User: A lone phenylalanine stands out among the acidic and aliphatic residues at this site on a lipocalin family protein from Lutimonas. The binder is a nanobody, numbered sequentially along its chain.

Target: MKKIKYMLIMFVALTTAVSCTDDGTDDVNPIIGTWVLSESAEGIEISLEATFHENNKGTMVATVSFAGESASENSSFSWSTEGDQLTMTMEGETEVSTYLIVGNKLTITDDEGEITVLTRA

Starting nanobody: QVQLQESGGGLVQAGGSLRLSCAASGHTSSILIVGWFRQAPGKEREFVGAISWIGGSTSYADSVKDRFTISRDNAKNTVYLEMNNLKPEDTAVYYCAAISFNPWRLLRGVPFDYWGQGTQVTVSS

Predicted starting complex, target first:
């Protein structure tokens, strides 16, 4: 079985410390927002939107398109972060992953080393 | 989880016909698309065609267009591949595969995540 692998190796050594201390809001977790992933093969298009909300809840919308038909399904999840760890619970299952945000990219690496890259919407 | 099982393979003369079955079990309500693939000895696995699980729309690879038909029996949770006017070049192991709504699998970008074990089709001249 052939796996589709995207090797995205981006090493940016950036020592910029920018603090915005006067906006009067709680610290905003950078994972909050909407992240998208799209794949296409054999005339089948899959798009995924994952929205992380401030209340540690999230929604995921998946759309599959094929032969002029499309279907979408919503899923709910909960999440938390600690350091570089992302904990997500969906469908009664909990997984802990390593995550990294660089620019508009969210990279999630699961405990088996599988890598997913999403782009900020 | 979804399980897939192919059946109906065998030996057939060129010009003949054969129908393969792909029986789905488990959480079949989550299935979106069932695809057929084949792999001949020494070749890469190639796409044959697919059917939308609910809507029944189909698409086919150019090499089998007009000779192969994919259909679904709603009552049996079974997808068929009807192969007509078979050629020796159609000799391969045939696999069915499914795409489902599984948010963990879709988050990982793995579209065809469930596969059968395959069934051999041999077309003699």

How do they meet?

Advisor: The target's Phe66 lies against CDR1 and CDR2, while CDR3 covers the neighbouring strands. All structures and binding effects here are computed, not measured. Each variant is compared with the current lead, initially this nanobody.

User: Binder Ser59 touches target Phe66, and Trp104 lies against Met88, Met90, Glu93 and Glu95, hydrogen bonding to Met90's backbone. What about Ser59 to Leu with Trp104 to Arg?

Advisor: Predicted affinity is lower. The pose shifts, and the arginine pairs with target Glu95 but abandons both methionines. That lost packing may matter, though the two mutations cannot be separated.

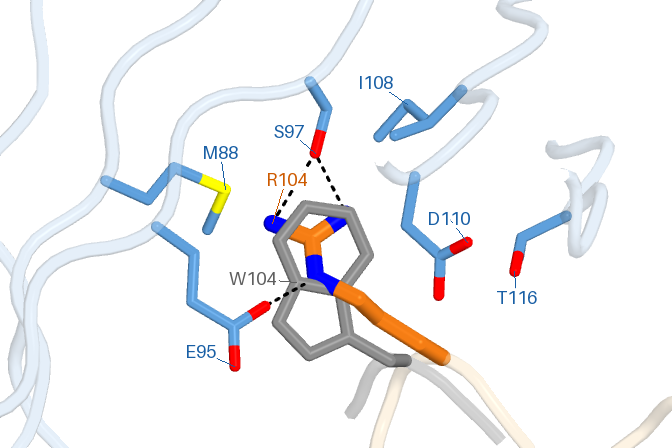
Trp104 to Arg near Met88, Glu95 and Thr116, with the old binder overlaid on the new pose, old side chain gray, new orange and target residues blue. Dashes in these pictures mark polar contacts in a single prediction; the text counts only contacts that most of the models share.

User: In CDR3, Arg108 forms salt bridges with target Glu95 and Asp110. What does Arg108 to Pro do?

Advisor: It is predicted to destabilize the complex. Proline only grazes target Ile115, and losing both bridges is the likely cost.

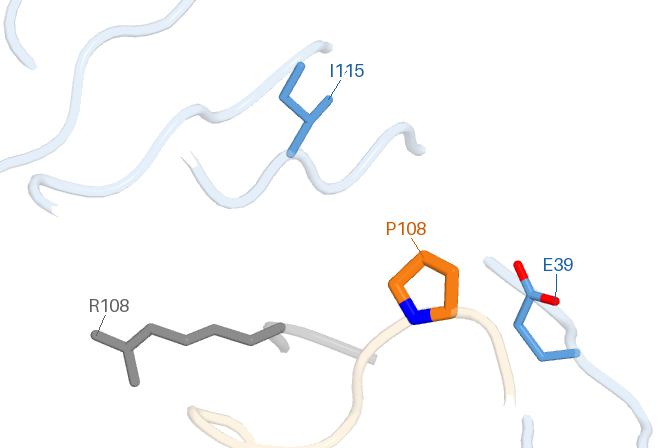
Arg108 to Pro, overlaid, near target Glu39 and Ile115.

User: And Arg108 to Lys?

Advisor: The modelled interaction gets stronger, making this the current lead. Both bridges persist, and binder Ser52 gains contact with target Phe66. Positive charge seems to suit the acidic pair, but the contacts leave lysine's advantage unexplained.

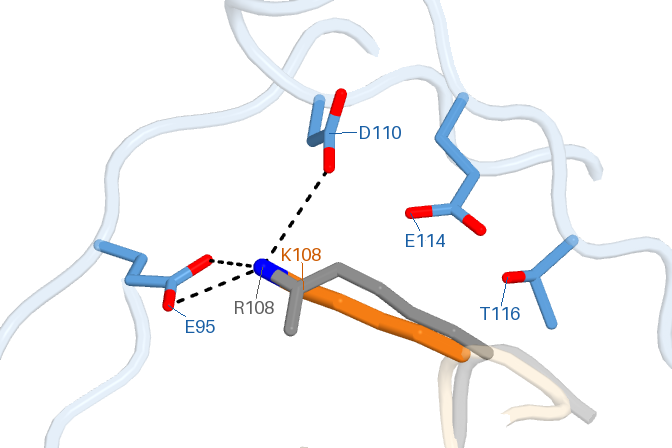
Arg108 to Lys beside target Glu95 and Asp110.

User: Binder Phe101 covers target Ala62, Val64 and Ala71 through Glu73, while Phe112 touches Ile44. What about Phe101 to Met with Phe112 to Ile?

Advisor: Predicted affinity is far lower. Methionine misses target Ala71, and isoleucine finds no steady partner. Losing either broad ring could contribute.

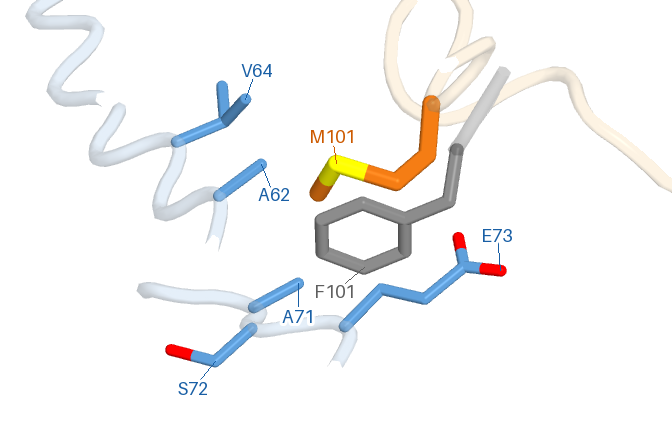
Phe101 to Met near target Ala62, Val64 and Ala71.

User: CDR3's Gly109 just brushes target Glu39. How does Gly109 to Pro fare?

Advisor: It is much less likely to bind, by the model. Proline reaches target Leu37, but binder Lys108 loses its bridge to Glu95, and the packing of Phe101 and Pro103 thins. The loop may need glycine's flexibility.

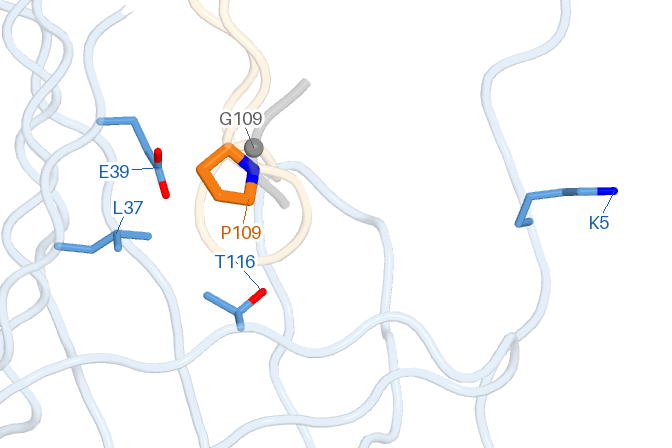
Gly109 to Pro near target Leu37 and Glu39.

User: Binder Leu107 sits against target Leu48 and Met60, with a backbone hydrogen bond to Thr116. What about Leu107 to Trp?

Advisor: The modelled interaction gets weaker. Tryptophan reaches further, to target Phe52, Met88, Ile108 and Leu118, but the hydrogen bond disappears. Its bulk may displace the backbone.

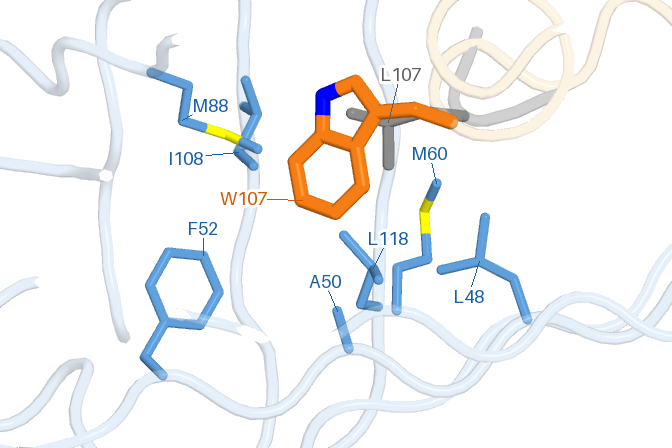
Leu107 to Trp among target Leu48, Phe52, Met60 and Leu118.

User: Back beside target Glu39, what does Gly109 to Asp do?

Advisor: Predicted affinity drops. Aspartate puts a negative charge next to that glutamate, probably adding repulsion to any loss of flexibility.

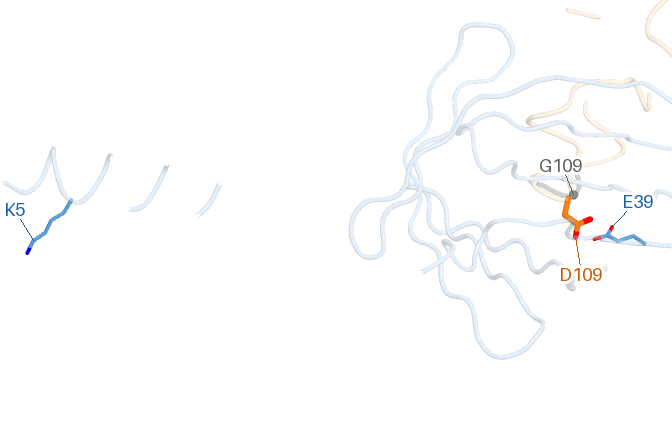
Gly109 to Asp near target Lys5 and Glu39.

User: In CDR2, Ser57 hydrogen bonds to target Glu69 through backbone and side chain. And Ser57 to Tyr?

Advisor: This variant is less likely to bind, by the model. Tyrosine rests on target Ala67 and Glu69 without either bond. A large ring may fit this edge poorly.

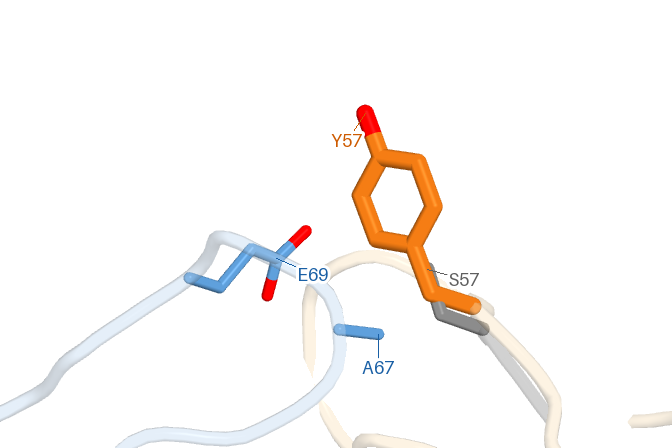
Ser57 to Tyr beside target Ala67 and Glu69.

User: CDR3's Pro103 touches target Ser75, Met90 and Glu91. What happens with Pro103 to Phe?

Advisor: The mutation is predicted to stabilize the complex and joins the current lead. The ring spans target Met60, Ala62, Glu73 through Ser75, and Met90, plausibly filling hydrophobic space that proline leaves open.

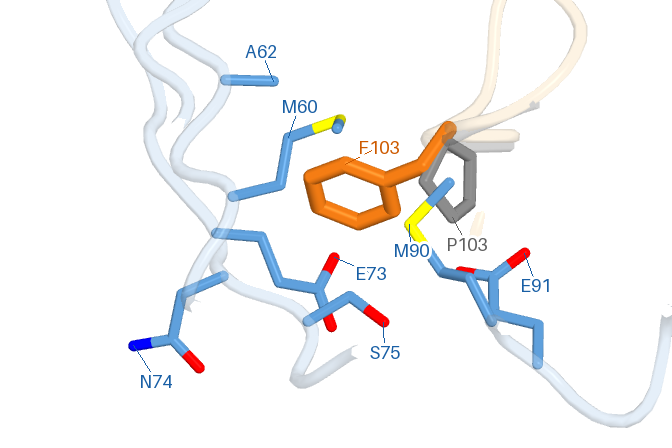
Pro103 to Phe among target Met60, Ala62, Ser75 and Met90.

User: Next door, binder Trp104 still packs against the target's methionines and bonds to Met90's backbone. What about Trp104 to Phe?

Advisor: Predicted affinity is lower. Phenylalanine keeps the same packing partners but has no ring NH to donate, suggesting that the hydrogen bond matters.

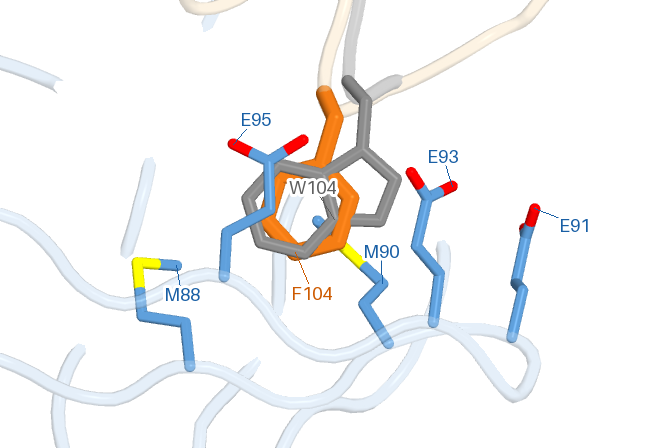
Trp104 to Phe beside target Met88, Met90 and Glu95.

User: Binder Arg105 has no lasting target contact. What does Arg105 to Asn change?

Advisor: The modelled interaction is about the same. Asparagine finds no partner either, and the current lead keeps arginine.

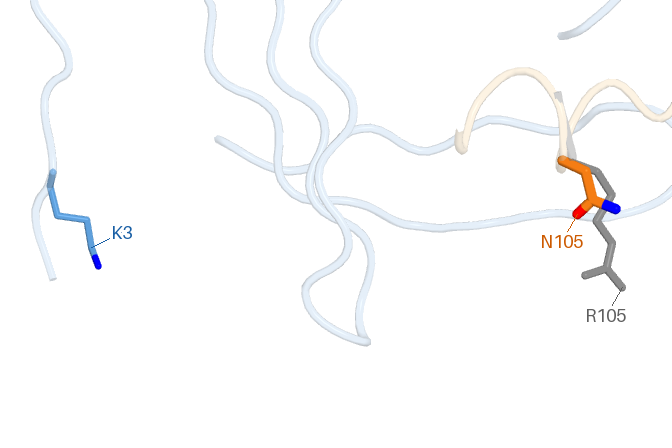
Arg105 to Asn with target Lys3.

User: Binder Phe103 and Trp104 share target Met90. What about Phe103 to Pro with Trp104 to Met?

Advisor: Together they are predicted to destabilize the complex severely. Proline retains only target Met60 and Met90, methionine lacks the backbone hydrogen bond, and binder Phe101 loses some packing. Both positions fare worse in separate comparisons without these rings, so both probably contribute.

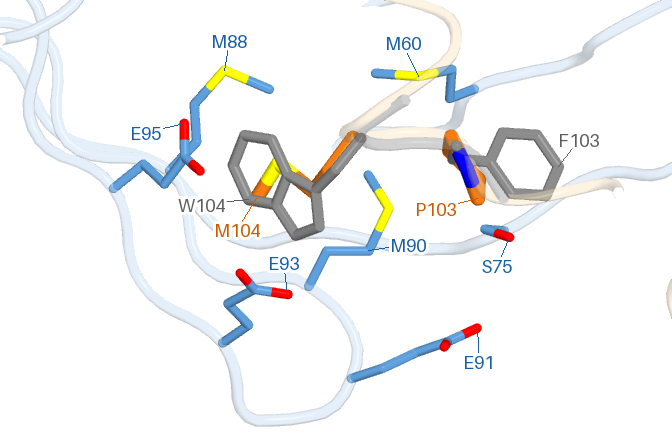
Phe103 to Pro and Trp104 to Met near target Met60, Met88 and Met90.

User: Binder Leu107 now touches target Leu48 and Thr116. How about Leu107 to Val?

Advisor: The modelled interaction weakens. Valine keeps Leu48 and the backbone hydrogen bond but stops packing against Thr116. With tryptophan also disfavored, an intermediate size seems to fit best.

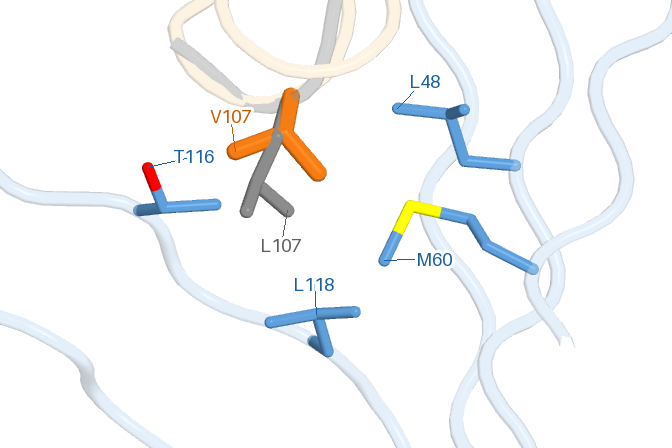
Leu107 to Val near target Leu48 and Thr116.

User: In CDR3, Ile99 touches target Ile44, and Pro111 touches Ile46. What about Ile99 to Met with Pro111 to Phe?

Advisor: Predicted affinity is higher, and both enter the current lead. Methionine adds target Ile46 and Val64, while phenylalanine covers Glu39 through Ala41 and both isoleucines. Broader hydrophobic packing probably helps, though neither mutation is tested alone.

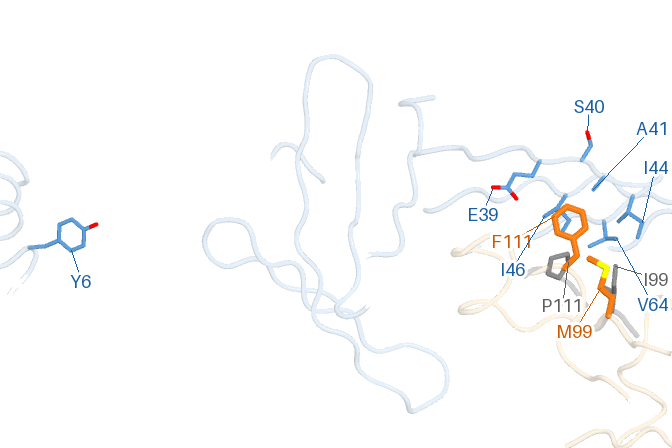
Pro111 to Phe and Ile99 to Met near target Ala41, Ile44, Ile46 and Val64.

User: Binder Ser57 still bonds to target Glu69. What does Ser57 to Gly do?

Advisor: Predicted affinity is essentially unchanged, and serine stays. Glycine only skims target Phe66, Ala67 and Glu69. The bonds therefore look dispensable, pointing to bulk as tyrosine's problem.

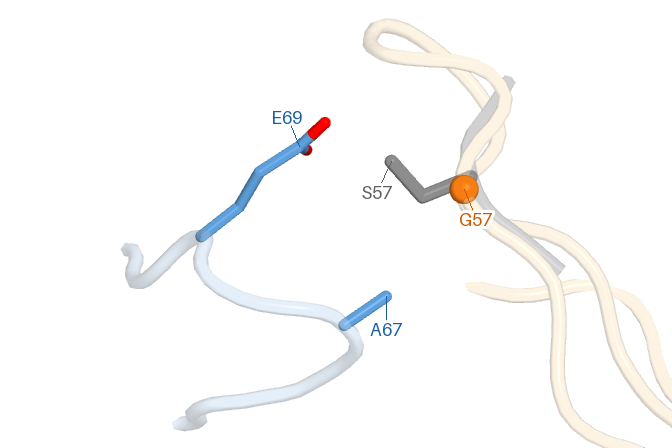
Ser57 to Gly beside target Ala67 and Glu69.

User: Binder Phe112 rests on target Ile44. And Phe112 to Leu?

Advisor: It is less likely to bind, by the model. Leucine makes no steady contact, and binder Met99 also loses Ile44. Like isoleucine here, it may lack the ring's reach.

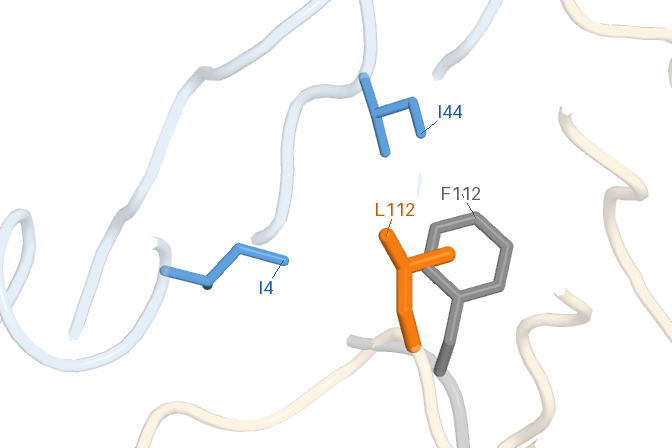
Phe112 to Leu near target Ile4 and Ile44.

User: Binder Phe101 still covers target Ala62, Val64 and Ala71 through Glu73. What about Phe101 to Trp?

Advisor: The modelled interaction holds roughly level, so phenylalanine remains. Tryptophan touches the same residues, suggesting that either ring covers this patch adequately.

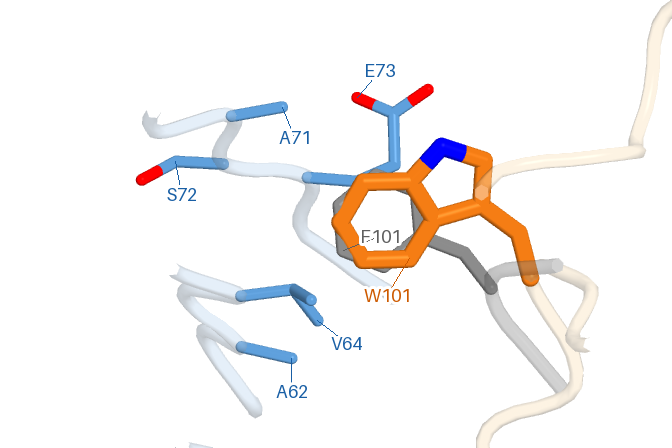
Phe101 to Trp over target Ala62, Val64 and Glu73.

User: Which design comes out best?

Advisor: The one carrying Ile99 to Met, Pro103 to Phe, Arg108 to Lys and Pro111 to Phe. Its predicted affinity is far higher than the starting nanobody's, and its interface is modelled with confidence.

Final nanobody: QVQLQESGGGLVQAGGSLRLSCAASGHTSSILIVGWFRQAPGKEREFVGAISWIGGSTSYADSVKDRFTISRDNAKNTVYLEMNNLKPEDTAVYYCAAMSFNFWRLLKGVFFDYWGQGTQVTVSS

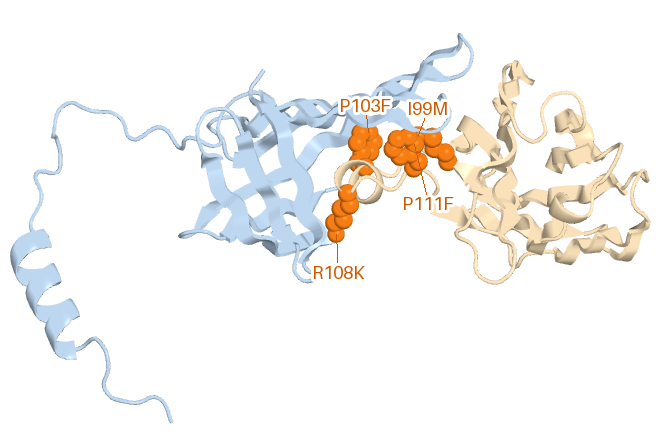
The final complex, with the target pale blue, the binder pale orange and the changed side chains as orange spheres.

User: What does this target want from a binder?

Advisor: The predictions favor a CDR3 that spreads hydrophobic side chains across the target's strands. That means an aromatic ring at binder position 101, phenylalanine at 103, and tryptophan at 104 to bond with target Met90's backbone. Around target Ile44 and Ile46, they favor Phe112 plus the pairing of Met99 and Phe111. Binder Leu107 suits target Leu48 and Thr116, and Lys108 complements Glu95 and Asp110, while CDR1 and CDR2 cradle Phe66.

Binder position 105 tolerates asparagine, and 57 tolerates glycine. The predictions argue against bulk at 57, a much larger or smaller residue at 107, losing the charge at 108 or the rings at 104 and 112, and replacing Gly109 with proline or an acid.